# Designing a minibinder against a Sphingomonas DUF6894 protein

The target is a DUF6894 family protein from Sphingomonas, possibly a single domain of it.

Target sequence: MCRYFFHLVNDSSSIPDKEGQELANREAACAVARRTAGELIAHEVGAGRDIVHLTIMIDDEAGARVANLKAVANVVVSENPLVP

Starting minibinder, 75 residues: MSIEIEKEGVRFIVRKDGELLYLEMIDEKGNKGIAFFKILEDNELQPIAWINNPKRAKDILKRNPDALEEIKKLL

A model of the two together, with the target as the first chain:
């Protein structure tokens, strides 16, 4: 078990993780980050954002970056060109 | 639609996200957190995904049932 820190970063803001989570290994930490990124993307797209860029930086207790998850969504709505 | 609540020095901004509650929290020192909660049948809050301090948010809302009832109106 190791403690991992999940720092959320986008173009305009950041949320540092000060508490962290106890997880079995780096692979488990990446799975947690994937789950969180998925929920955040779904939320932002559902709230009407067409372009979502987010990064979750995963650090260990020593402050070493052990993984970096980037997630991107682009939503395109194609309108019928015959509608004025 | 969002609801803004302040309890125990922590500010919450809460929105509906499908069947989940999306919650942002800012504590008295400016530390931020986000969490997605599922409300269970017994009004327990199950954290699904988060960045920073989901337990504190859950505990504060549990201690302040008037705030939880306001938040449930989103659903």

The site on the target combines helical residues (R35, T36, E39, L40, H43), strand residues (F6, L8, S13, S14, I15, Q21, I56) and a loop running from P16 to E19. It offers hydrophobic side chains alongside several charged ones.

All structures and effects described here come from computational prediction of the interface, and none is measured. Each mutant is made from, and compared with, the best design so far, called the incumbent. Substitutions always refer to the binder.

## 1. A49Q and N53V

The A49Q/N53V mutant is predicted to bind the target far less tightly than the starting design. In the incumbent, strand residue A49 rests against target T36 and E39, while the backbone of loop residue N53 hydrogen-bonds to target E19. The mutant cannot be placed reliably on the target. Glutamine may be too large for the space beside the helix, but either substitution could be responsible, and neither is kept.

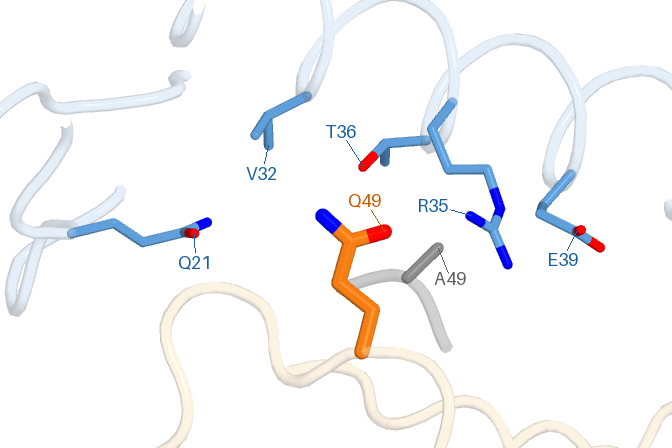
A49Q overlaid on the earlier design's pose, with the old side chain gray, the new one orange, and target Q21, V32, R35, T36 and E39 blue. These views use one predicted model apiece and draw its polar contacts as dashes; the discussion ignores those that don't recur across predictions.

## 2. R15T

With R15T, binding is expected to improve. The long arginine on the binder's second strand only grazes target H43, whereas threonine sits against it. Binder Y22 also gains contact with target L40, although binder N53 loses its backbone hydrogen bond to target E19. A short, branched residue suits a strand and plausibly lets this face settle against the target helix. This mutant becomes the incumbent.

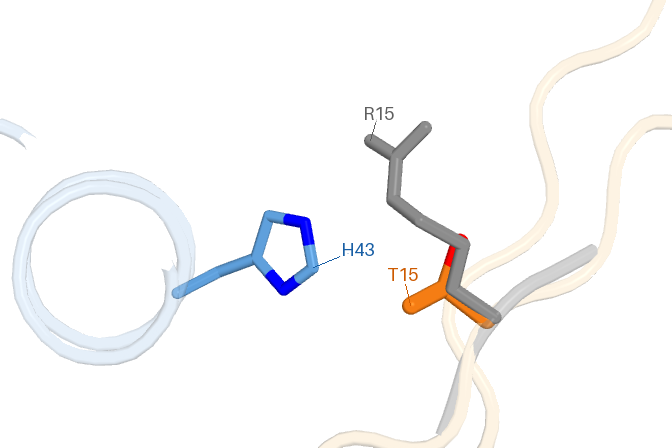
R15T beside target H43.

## 3. Y22E

For this binder, Y22E is predicted to hinder binding severely. Tyrosine on the third strand lies against target L40 and H43, and glutamate retains only the histidine contact. Shifts in the binder's loop, including a restored N53 hydrogen bond to target E19, do not compensate. The likely cost is putting a charge where an aromatic ring covers a hydrophobic leucine. Y22 stays.

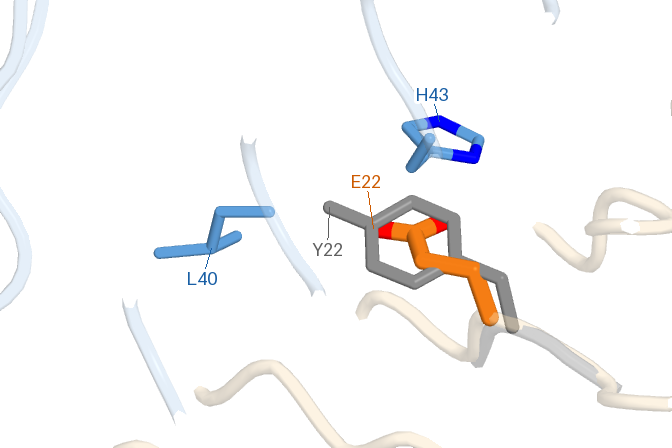
Y22E with target L40 and H43.

## 4. L40D and P54A

Taken together, L40D and P54A are predicted to give tighter binding than the incumbent. Binder position 40, on the fourth strand, has no lasting target contact before or after. In the binder's first helix, P54 has none either, but in the mutant the backbones of A54 and K55 both hydrogen-bond to target E19.

Proline lacks a backbone NH, so alanine supplies a donor that a carboxylate can accept. That is a plausible explanation, although no mutant separates the two substitutions. Both are carried forward.

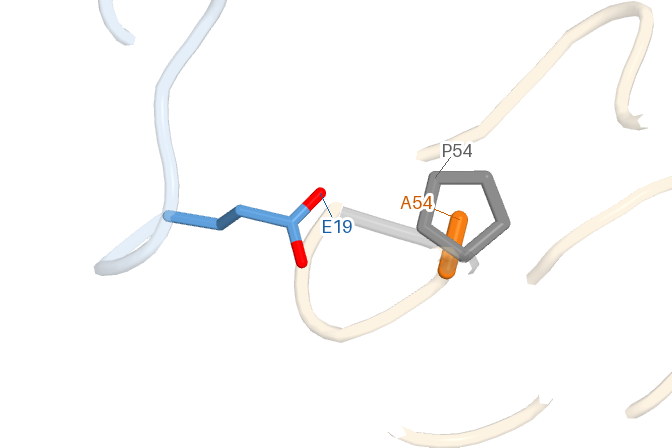
P54A beside target E19.

## 5. A54D

If A54D is made, binding is expected to be badly compromised. The backbone hydrogen bond to target E19 survives, binder N52 gains contact with target P16, and binder D17 is no longer close to the like charge of target E39. These contacts do not explain the loss. One possibility is that the new aspartate repels the very glutamate its backbone holds. The incumbent keeps A54.

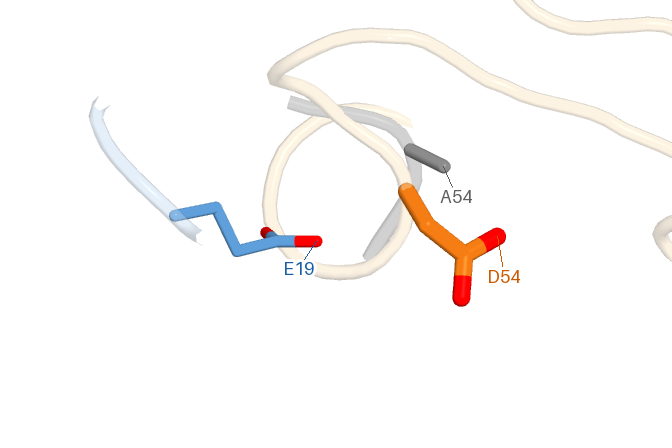
A54D beside target E19.

## 6. F36E

F36E is expected to hinder binding. Phenylalanine on the fourth strand spreads across target E39, L40 and H43. Glutamate gives up that packing and brings a negative charge near target E39, and both changes probably count against it. Binder D17 exchanges its own proximity to E39 for a hydrogen bond with target H43, but this is not enough, and F36 stays.

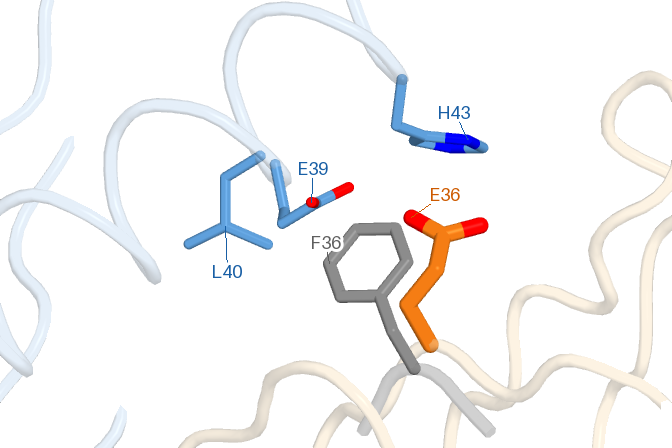
F36E with target E39, L40 and H43.

## 7. I34F and R56K

The I34F/R56K mutant is predicted to bind much less tightly than the incumbent. Binder I34, on the fourth strand, nestles against target I15 and L40, while R56 in the first helix makes only glancing contact with target E19. No dependable binding mode emerges for the mutant. A rigid ring might overfill the space that isoleucine occupies, but its effect cannot be separated from that of R56K. Both are dropped.

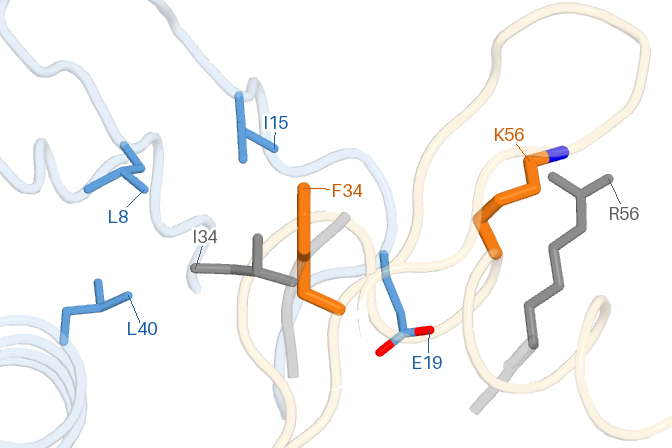
I34F and R56K overlaid on the earlier pose, with target L8, I15, E19 and L40.

## 8. D17S

With D17S, binding is expected to improve. Binder D17, on the second strand, touches target H43 but holds its negative charge near target E39. Serine keeps the histidine contact, adds a hydrogen bond to it and removes the pairing of like charges. A small, neutral hydroxyl side chain thus appears well suited to a histidine with an acidic neighbor. This mutant is the new incumbent.

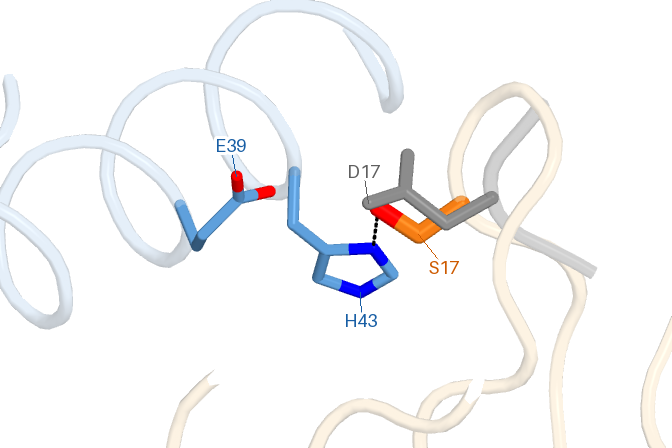
D17S with target E39 and H43.

## 9. F36Y

For this binder, F36Y is predicted to hinder binding greatly. Tyrosine preserves the contacts with target E39, L40 and H43 and even adds a hydrogen bond to the E39 backbone, but binder Y22 loses contact with target L40. The extra hydroxyl may disturb the neighboring packing, though the contacts hardly account for so large a loss. An added hydrogen bond does not guarantee a gain, and F36 is retained.

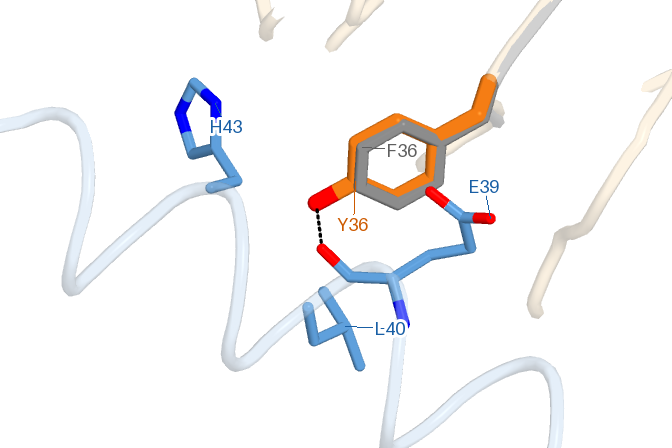
F36Y with target E39, L40 and H43.

## 10. Y22M and A54Q

Together, Y22M and A54Q are predicted to leave binding far weaker than the incumbent's. Before the change, binder Y22 covers target L40 and H43, and the A54 backbone bonds to target E19. Afterward, the binder's placement is too uncertain to read contacts from. Flexible methionine may be a poor stand-in for a flat ring, or glutamine may fit badly in the binder's helix. Neither is adopted.

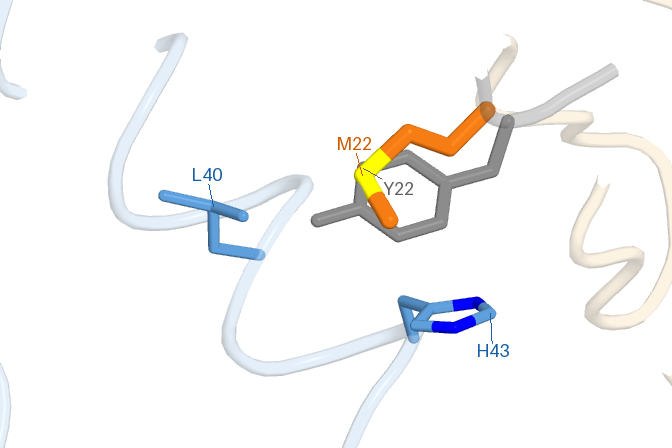
Y22M overlaid on the earlier pose, with target L40 and H43.

## 11. T15P

If T15P is made, binding is expected to be severely compromised. In this incumbent, binder T15 only brushes target H43, so there is little direct contact to lose, yet the mutant has no trustworthy docked arrangement. The cause may lie in the fold, since proline restricts the backbone and removes an NH that strands use for pairing. T15 stays.

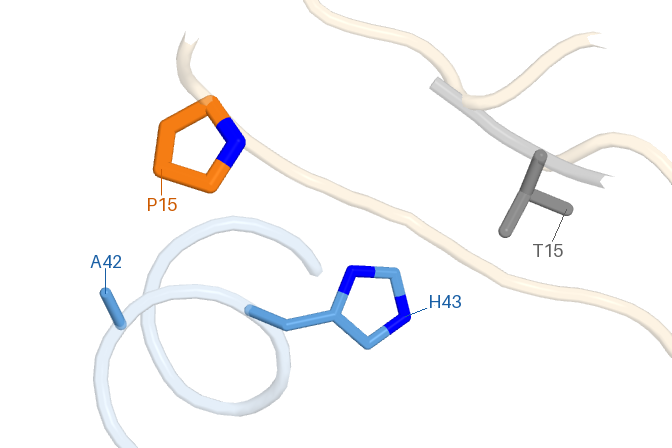
T15P overlaid on the earlier pose, with target A42 and H43.

## 12. F36L

F36L is computed to hinder binding. Leucine still meets target E39 but lacks phenylalanine's contacts with target L40 and H43. Binder Y22 also parts from target L40, and a new contact between binder I48 and target E39 does not make up the difference. Hydrophobicity alone seems insufficient here without the breadth of the ring. The incumbent is unchanged.

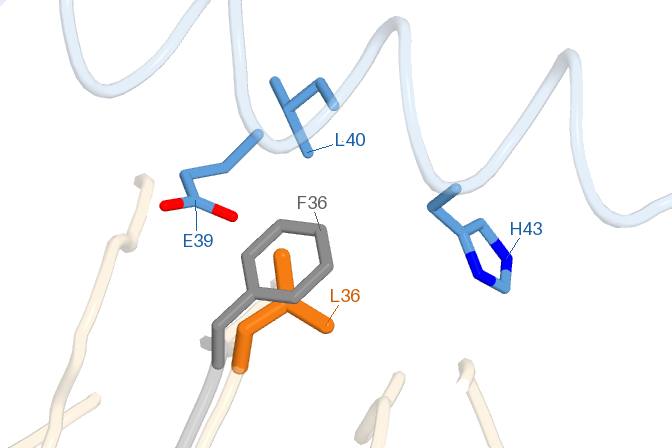
F36L with target E39, L40 and H43.

## 13. A49R and W50I

The A49R/W50I mutant is predicted to bind far less tightly than the incumbent. On the fifth strand, A49 lies against target T36 and E39, and W50 against target Q21. The mutant yields no reliable complex. Arginine could in principle pair with target E39 but may lack room, and isoleucine offers less surface than tryptophan. Their separate effects are unknown, and both are discarded.

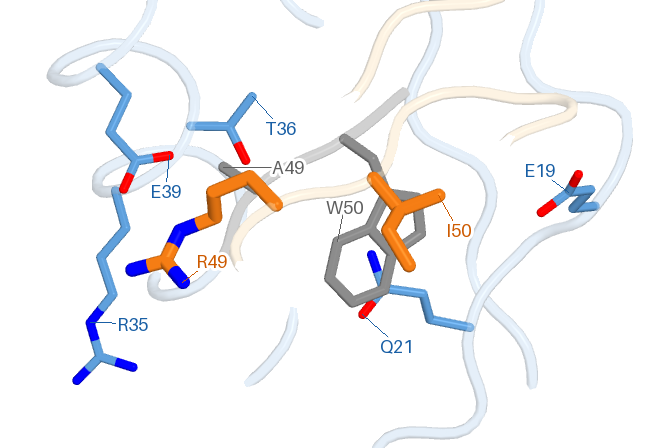
A49R and W50I with target E19, Q21, R35, T36 and E39.

## 14. I34N and A54M

With I34N and A54M, binding is expected to be heavily compromised. The incumbent uses I34 to contact target I15 and L40, and the A54 backbone to hold target E19. How the mutant would sit on the target is unresolved. Polar asparagine is plausibly a poor partner for those hydrophobic residues, although methionine may contribute too. Neither substitution is kept.

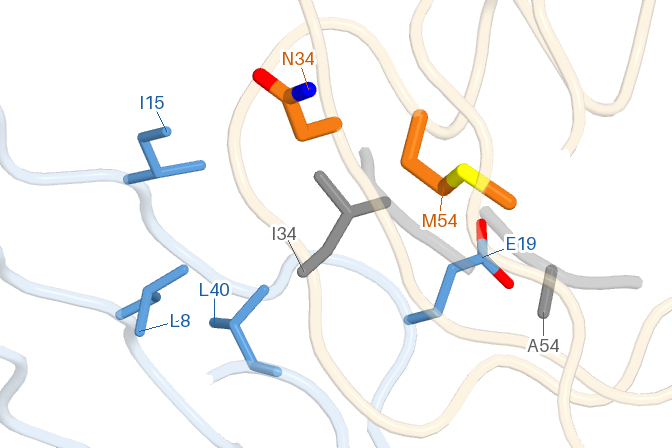
I34N and A54M with target L8, I15, E19 and L40.

## 15. T15H and F36N

For this binder, T15H with F36N is predicted to hinder binding sharply. Histidine makes fuller contact with target H43 than threonine does, and binder I48 gains contact with target E39. Asparagine hydrogen-bonds to E39 but forfeits the ring's packing across target E39, L40 and H43. That loss fits the other results at binder position 36, though T15H is not tested alone. The incumbent stands.

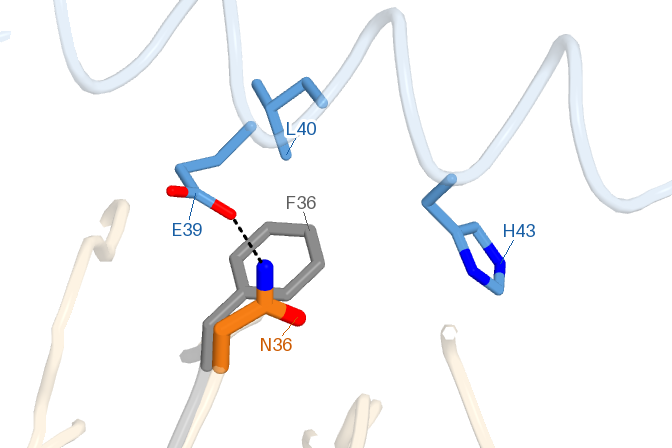
F36N with target E39, L40 and H43.

## 16. N53R

Taken alone, N53R is predicted to give weaker binding than the incumbent. Both asparagine and arginine at this loop position only skim target E19, so the added positive charge produces no salt bridge. The contacts leave the decline unexplained, and N53 stays.

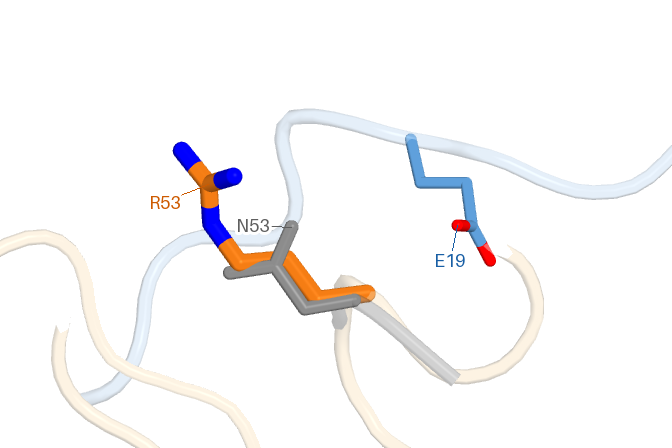
N53R beside target E19.

## What the predictions favor

The best design overall is mutant 8, which carries R15T, D17S, L40D and P54A. It is predicted to bind far better than the starting design, and its interface is modelled with confidence.

Final sequence: MSIEIEKEGVRFIVTKSGELLYLEMIDEKGNKGIAFFKIDEDNELQPIAWINNAKRAKDILKRNPDALEEIKKLL

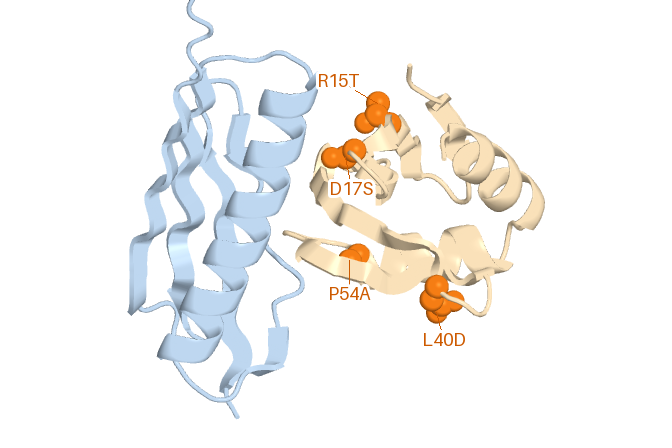
The whole final complex, with the target pale blue, the binder pale orange and the side chains that differ from the start as orange spheres.

Against the target helix around L40 and H43, the predictions favor aromatic packing from binder Y22 and F36. Position 36 is the best tested, and phenylalanine outperforms glutamate, leucine and even tyrosine. Beside target H43, small neutral residues are preferred, namely threonine at binder position 15 and serine at 17.

Binder I34 and I51 extend the hydrophobic contact to the target's strands, with I51 touching target F6, L8 and I15 as well as helical T36. Binder A49 fits against the helix, and W50 meets target Q21. The predictions support keeping I34, A49 and W50, although each is changed only in double mutants, and I51 is untested.

The target loop is held by hydrogen bonds. Binder N31 bonds to target K18, binder N52 to the backbone of target K18 and E19, and the backbones of binder A54 and K55 to target E19. The favored design has a small, uncharged residue with a free backbone NH at position 54. The predictions argue against acidic side chains at binder positions 17, 22, 36 and 54, against proline at 15 and arginine at 53, and against gaining a hydrogen bond at the expense of packing around target L40.